# Substitutions in a minibinder against a thioesterase

The target was a thioesterase.

Target sequence: MLCSPQRQAGEVMAEPFSVPVTVRGYETDVQGHLNQSVYLQYGEHARWSLLQAAGIRQADLMARGVGPVALETTISYRRELLAGDEVEVTCVFVWGEGRTFRIEQTVRRTDGTVAAEITGVGGLMDLRLRKLVADPGEYFRTLAKDPTLFGL

Starting binder sequence: SDTVEIKPSDLKLEIEPRGNLTPEEIEVEVPARRTGDELTVTVRVKFDGQTSTVRVKRPLSSPNANHPPIVVGGMLDKKGEPVSVVVTIEILN

Backbone model:
């Protein structure tokens, strides 16, 4: 478990946002293993799926003159995946007080086996100024219909 | 555990820009190291005031471990459209 919640009696910890993905045959190599570059694409899919679930589309960000950028991405591969495997890709945004935020993601099979862990540091770029905005959480809080999906 | 840096001379790199950028506009560094049976390859790209780093950790002992290209994205051109750099890495003996 990437996060081992501590619980007091009676508390229930919420599960992180996740999206289901079934590995497609064209995403695998001749040995039937998922190409490692595609794991990161599953991560990207989950991040945008979370934004959409919260009511934010890519076009909404562009209309405000901002775009998401990635400063750092770390991926640790644990298990191969095969065509037809069913996985969940989790996505948690972790907000600080600065120009960056962290993203924590797990690619795991439905039986709980972790296939990969992805961590990232991102920001929002003001497209005209070409600088990171000072409070990216404010943009997501303002744009989202349901900011609680980001922990905002 | 012992950490051994892989010398730049032991790496063969191919660098392919994707999107609206040219090789002259980018700087690429690829530090790689081995800690126990884990290989860490880091690709750091600088483009137009942006720095994007992808760090890949994989087991060395896996018989199915591949050295696939590493795609470093998360950067934007002047129009706000995504760009990336594909780095193919071969570790020489």
């Amino acid at each position: 478990m990437l996060c081992s919640p501590q619980r007091q009696a009676g508390e229930v910890m919420a599960e992180p946002f996740s999206v289901p993905v079934t590995v497609r045959g064209y995403e695998t190599d001749v040995q039937g293993h998922l190409n490692q570059s595609v794991y990161l694409q599953y991560g990207e899919h989950a991040r945008w799926s979370l934004l959409q679930a919260a009511g934010i589309r890519q076009a909404d960000l562009m209309a405000r003159g901002v775009g998401p950028v990635a400063l750092e991405t770390t991926i640790s591969y644990r298990r191969e995946l095969l065509a037809g495997d069913e996985v969940e890709v989790t996505c948690v945004f972790v907000w600080g007080e600065g120009r960056t935020f962290r993203i924590e993601q797990t690619v795991r099979r439905t039986d709980g086996t972790v296939a990969a862990e992805i961590t990232g540091v991102g920001g929002l770029m003001d497209l005209r100024l070409r600088k990171l905005v000072a409070d990216p959480g404010e943009y997501f809080r303002t744009l989202a219909k349901d900011p609680t999906l980001f922990g905002l | 555990s012992d950490t051994v840096e892989i010398k730049p001379s032991d790496l063969k790199l191919e660098i392919e820009p994707r999107g609206n950028l040219t090789p002259e506009e980018i700087e690429v560094e690829v530090p790689a190291r081995r800690t126990g049976d884990e290989l860490t390859v880091t690709v750091r790209v600088k483009f137009d005031g942006q720095t994007s780093t992808v760090r890949v950790k994989r087991p060395l002992s896996s018989p199915n471990a591949n050295h696939p290209p590493i795609v470093v994205g998360g950067m934007l051109d002047k129009k706000g459209e995504p760009v990336s750099v594909v780095v193919t890495i071969e570790i020489l003996n």

Every structure and outcome described here was predicted by computation, and none was measured.

## Val56Ser

The calculation favored Val56Ser over the starting design. The binder's Val56, in the strand that paired with the target, had rested against target Ile75 and Tyr77, whereas serine only grazed them. Reduced contact does not itself explain a gain, though a smaller side chain may have let its neighbors settle more comfortably. This variant became the incumbent, the best design so far and the basis for the next substitution.

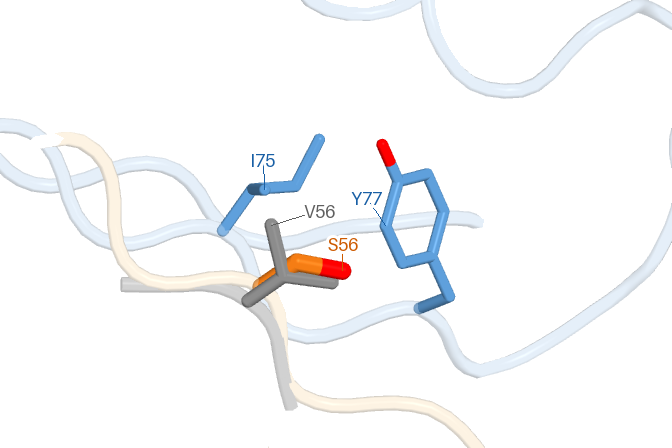
Val56Ser beside target Ile75 and Tyr77, with the old side chain in gray, the new one in orange and target residues in blue. Here and below, any dashes link polar atoms that lie close in one sampled model; a bond that most other predictions lack is treated as absent in the text.

## Phe47Tyr

Phe47Tyr was neither favored nor disfavored relative to the incumbent. Neither ring made a persistent contact with the target from this binder strand position, so the added hydroxyl presumably had nothing to offer the interface. Phenylalanine stayed.

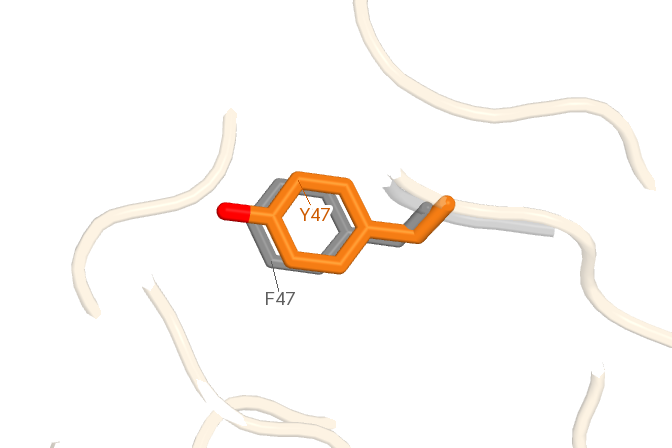
Phe47Tyr in the binder, with no target residue near enough to be drawn.

## Pro69Lys

Pro69Lys was favored, and it joined Ser56 in a new incumbent. Proline, in a binder strand, had brushed target Ser37, and lysine made only glancing contact with Ser37 and Gln36. The clearer changes lay in the preceding binder loop, where Pro63 settled against target His33 and Glu80 while Pro68 eased away from target Gln36. Proline restricts the backbone and lacks an amide hydrogen, so its removal may have let this segment sit better.

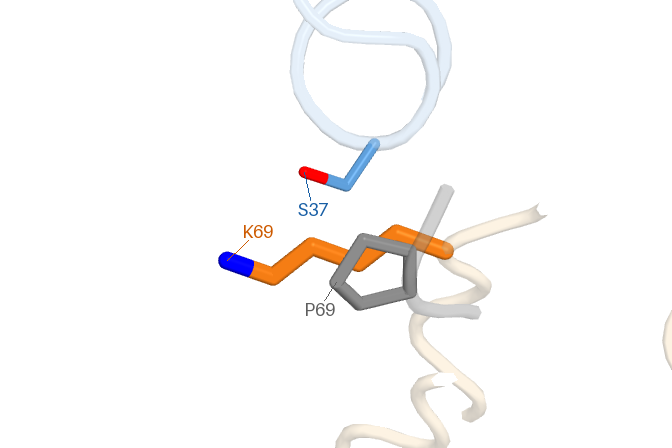
Pro69Lys next to target Ser37.

## Thr53Trp

The calculation strongly disfavored Thr53Trp, and it was discarded. Threonine, in the binder's pairing strand, had made main-chain hydrogen bonds with target Leu71 and Thr73. With tryptophan the binder could not be placed reliably, leaving no new contacts to interpret. The broad indole may have been incompatible with close pairing of the strands.

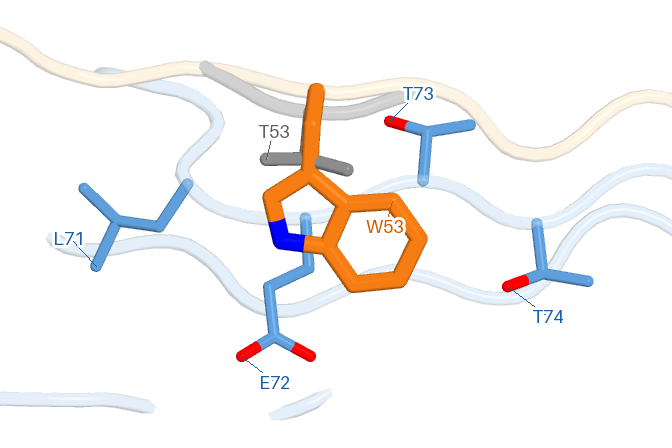
Thr53Trp with target Leu71, Glu72, Thr73 and Thr74.

## Ser52Phe

Ser52Phe came out about level with the incumbent and was not kept. Serine, also in the pairing strand, had hydrogen-bonded to the backbone of target Ala70. Phenylalanine lay against target Leu71 instead, while binder Gln50 and Leu76 lost their packing against target Met125. The new hydrophobic contact may have roughly offset those losses.

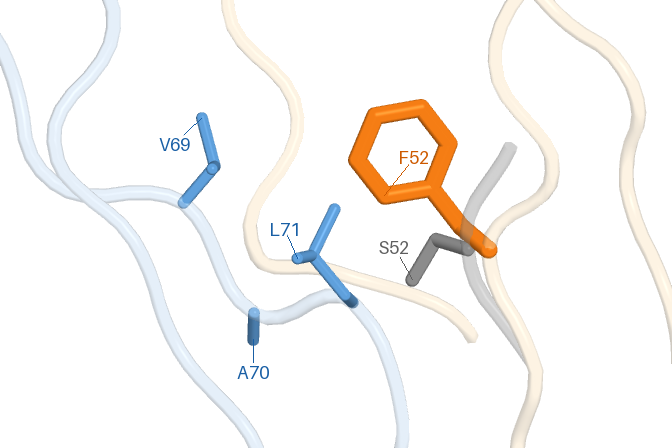
Ser52Phe alongside target Val69, Ala70 and Leu71.

## Lys69Ala

The calculation was indifferent to Lys69Ala, so lysine remained. Where lysine had skimmed target Gln36 and Ser37, alanine formed a main-chain hydrogen bond with Ser37, and binder Val71 gained contact with target Leu40. That a methyl group served equally well suggested that the earlier gain owed little to lysine's charge or length.

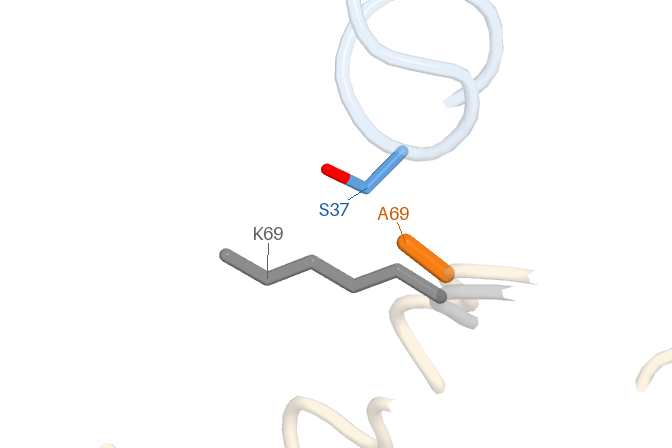
Lys69Ala beside target Ser37.

## Lys57Arg

Lys57Arg made no appreciable difference and was set aside. Both residues lay across target Thr74 and Ser76 and made backbone hydrogen bonds with target Ile75 and Tyr77. Either long, basic side chain apparently suited this part of the pairing strand.

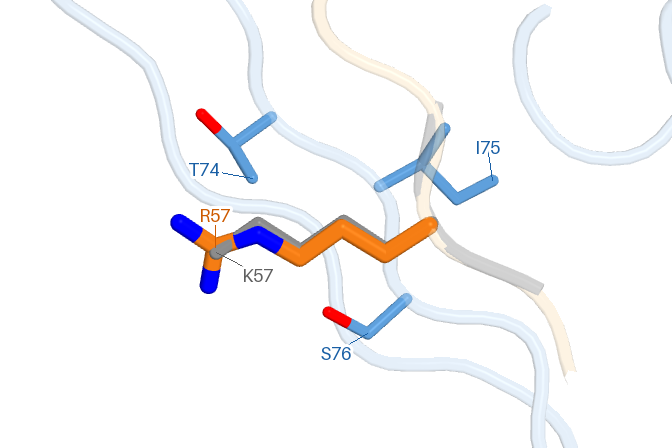
Lys57Arg opposite target Thr74, Ile75 and Ser76.

## Ile89Val

Ile89Val was no more favored than the incumbent, which stood. This position, in the binder's last strand, had no lasting contact with the target before or after, and valine preserved the β-branching that suits a strand.

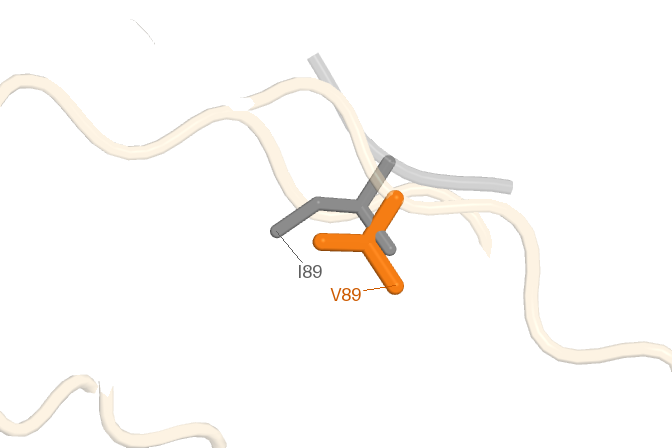
Ile89Val, with no target residue close enough to show.

## Pro59Phe

Pro59Phe was heavily disfavored and was dropped. Proline, toward the end of the pairing strand, had only grazed target Tyr77. Phenylalanine made a backbone hydrogen bond with that residue and leaned on target Ser76 and Arg78. Elsewhere, however, binder Arg55 lost its hydrogen bond to target Thr74, and binder Pro63 and Leu76 lost their packing against target His33 and Met125, respectively. Such scattered losses suggested that the local gain came at the cost of the overall fit.

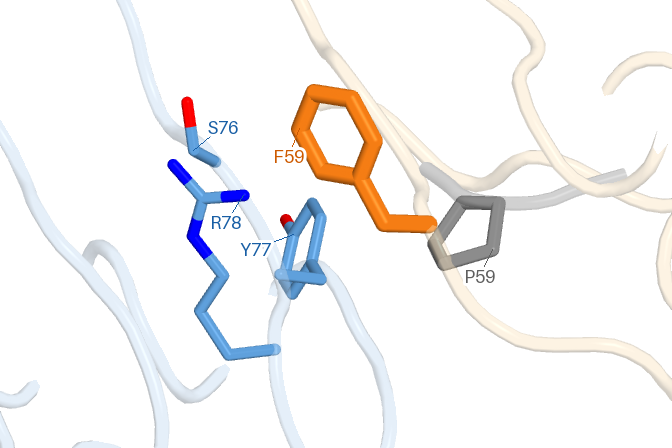
Pro59Phe near target Ser76, Tyr77 and Arg78.

## Thr53Tyr

The calculation showed no preference between Thr53Tyr and the incumbent, and threonine was retained. Tyrosine preserved the main-chain hydrogen bonds with target Leu71 and Thr73. An aromatic ring could therefore be accommodated here, and the trouble with tryptophan probably lay in its particular size or shape.

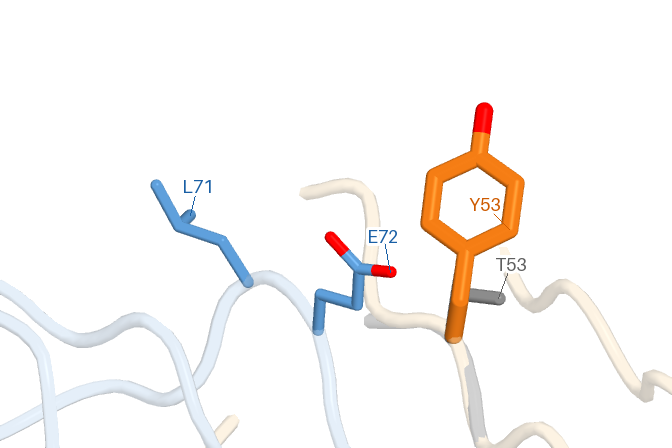
Thr53Tyr beside target Leu71 and Glu72.

## Lys78Tyr

Lys78Tyr proved neutral and was not carried forward. Old and new residues alike, in a binder loop, made only marginal contact with target Arg130. A salt bridge appeared between binder Arg55 and target Glu72 but brought no evident net benefit.

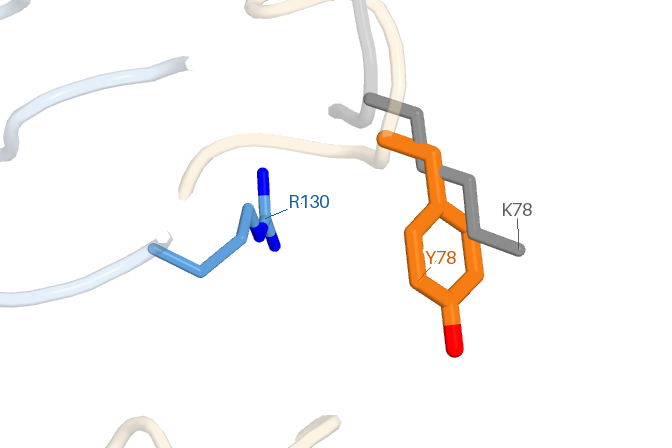
Lys78Tyr near target Arg130.

## His67Asn

His67Asn fared about as well as the incumbent, which kept its histidine. That loop residue had made a hydrogen bond involving the backbone with target Gln36, whereas asparagine scarcely reached Gln36. The bond therefore seemed dispensable.

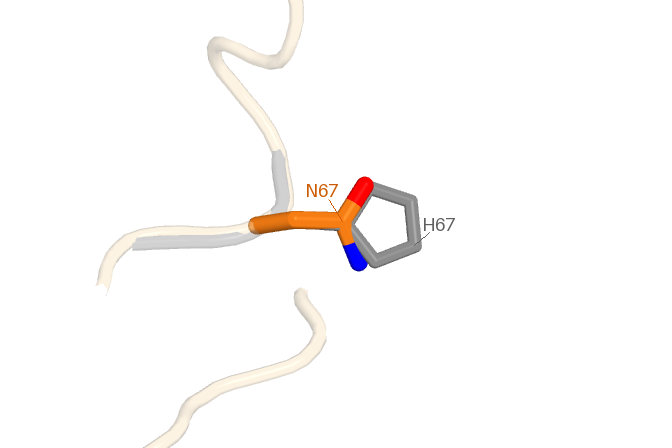
His67Asn, with no target residue within drawing distance.

## Asn64Thr

Asn64Thr was neither favored nor disfavored, and asparagine stayed. It had lightly touched target Asp29, Gln31 and Gln36 from the same binder loop. Threonine hydrogen-bonded to Gln36, and binder Ser62 gained a hydrogen bond to target Glu80. Such polar contacts replace bonds to water, which may be why they added so little.

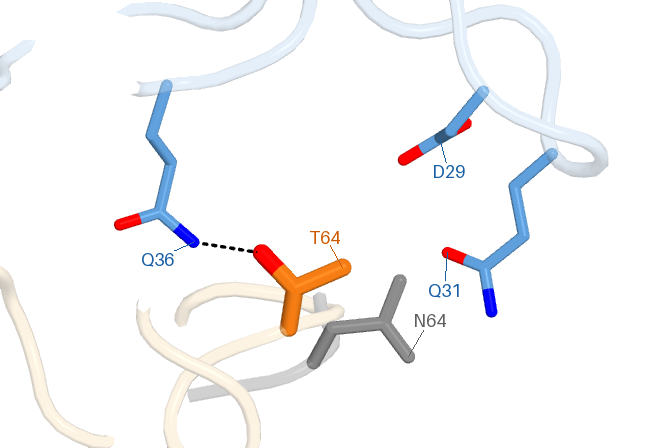
Asn64Thr among target Asp29, Gln31 and Gln36.

## Asp77Gly

Asp77Gly left the prediction essentially unchanged and was not adopted. The backbone hydrogen bond between this binder strand position and target Arg130 survived removal of the side chain, implying that the carboxylate contributed little despite the nearby positive charge.

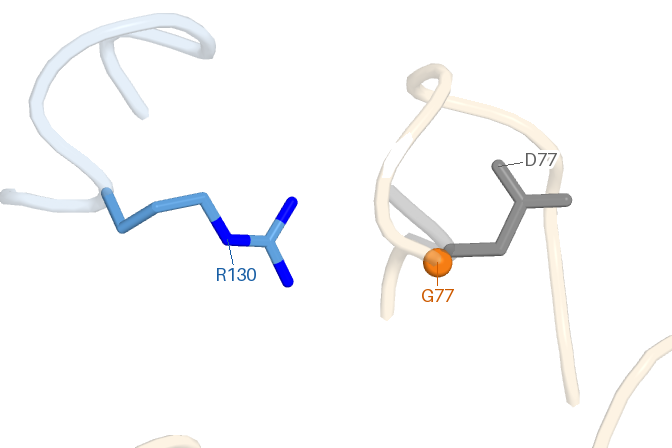
Asp77Gly next to target Arg130.

## Lys69Tyr

Lys69Tyr roughly tied with the incumbent and did not replace it. Tyrosine turned lysine's faint contacts into a backbone hydrogen bond with target Gln36 and packing against target Ser37. With lysine, alanine and tyrosine all comparable, the likeliest reason for the original improvement was the departure of proline.

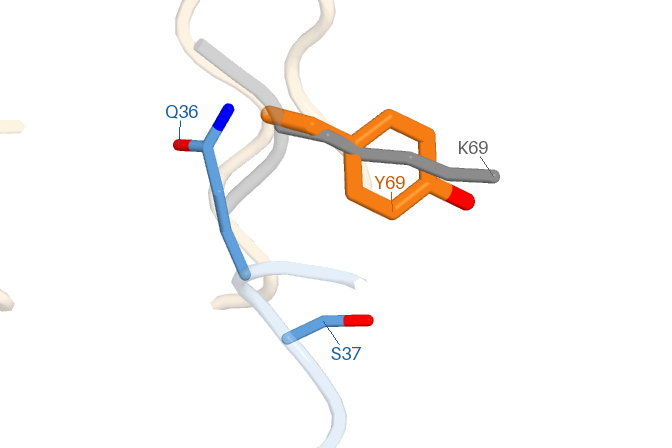
Lys69Tyr with target Gln36 and Ser37.

## Pro68Leu

The calculation did not distinguish Pro68Leu from the incumbent, so proline remained. Both residues merely brushed target Gln36. Unlike its neighbor in the strand, this binder loop position appeared to carry a proline at no cost.

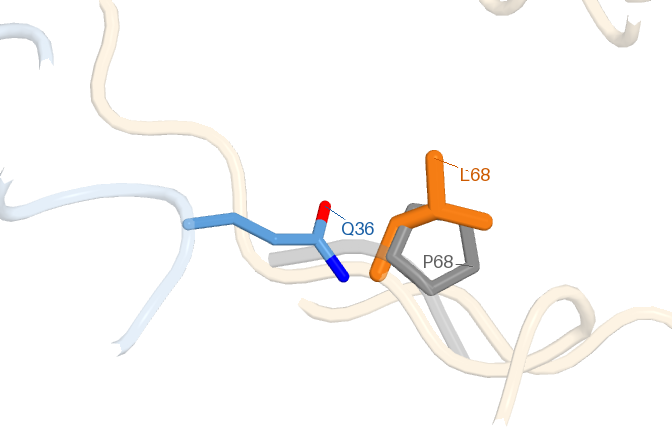
Pro68Leu beside target Gln36.

## Arg58Lys

Arg58Lys was on a par with the incumbent, and arginine was kept. From the pairing strand, lysine reproduced arginine's packing against target Gln36 and Tyr77 and its salt bridge with target Glu80, as might be expected of another long cation. Binder Lys69 also gained a main-chain hydrogen bond with target Ser37, and binder Val71 met target Leu40, without shifting the outcome.

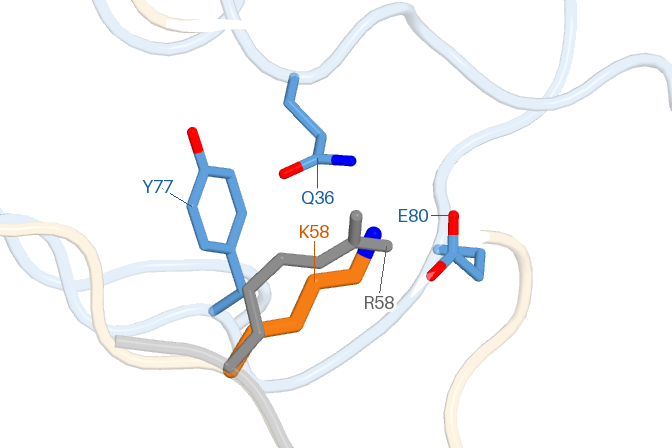
Arg58Lys with target Gln36, Tyr77 and Glu80.

## The final design and what the target wants

The best design carried Val56Ser and Pro69Lys. The calculation strongly favored it over the starting binder and predicted its interface with confidence.

Final binder sequence: SDTVEIKPSDLKLEIEPRGNLTPEEIEVEVPARRTGDELTVTVRVKFDGQTSTVRSKRPLSSPNANHPKIVVGGMLDKKGEPVSVVVTIEILN

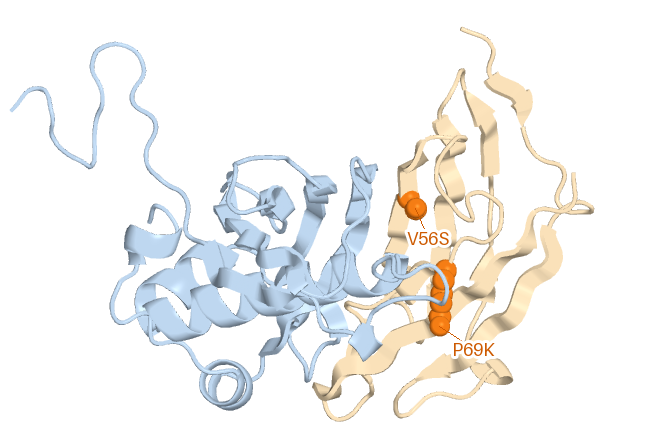
The whole final complex, with the target in pale blue, the binder in pale orange and the substituted side chains, Ser56 and Lys69, as orange spheres.

The predictions favored a binder that paired along the target's strand. Binder Thr53, Arg55 and Lys57 made the main-chain hydrogen bonds to target Leu71, Thr73, Ile75 and Tyr77, while binder Ser52 and Gly74 held the backbone of target Ala70. Long side chains at binder positions 55 and 57 covered target Thr74 and Ser76, with lysine or arginine serving at 57.

At one end, a long cation at binder position 58 met target Glu80, and binder Pro63 lay against target His33 and Glu80. At the other, the binder's acidic Asp48 paired with target Arg130, and its hydrophobic Leu76 covered target Gly67, Val69 and Met125, the last shared with binder Gln50. Positions 48, 50, 55, 63, 74 and 76 were never varied, so their needs could only be inferred from contacts.

Beside these anchors, the predictions favored the small serine over valine at binder position 56 and a residue other than proline at 69. They argued against tryptophan at 53, although tyrosine was tolerated, and against replacing Pro59 with phenylalanine. Extra contacts alone did not reliably improve predicted binding, and the favored substitutions seemed instead to help the existing interface settle.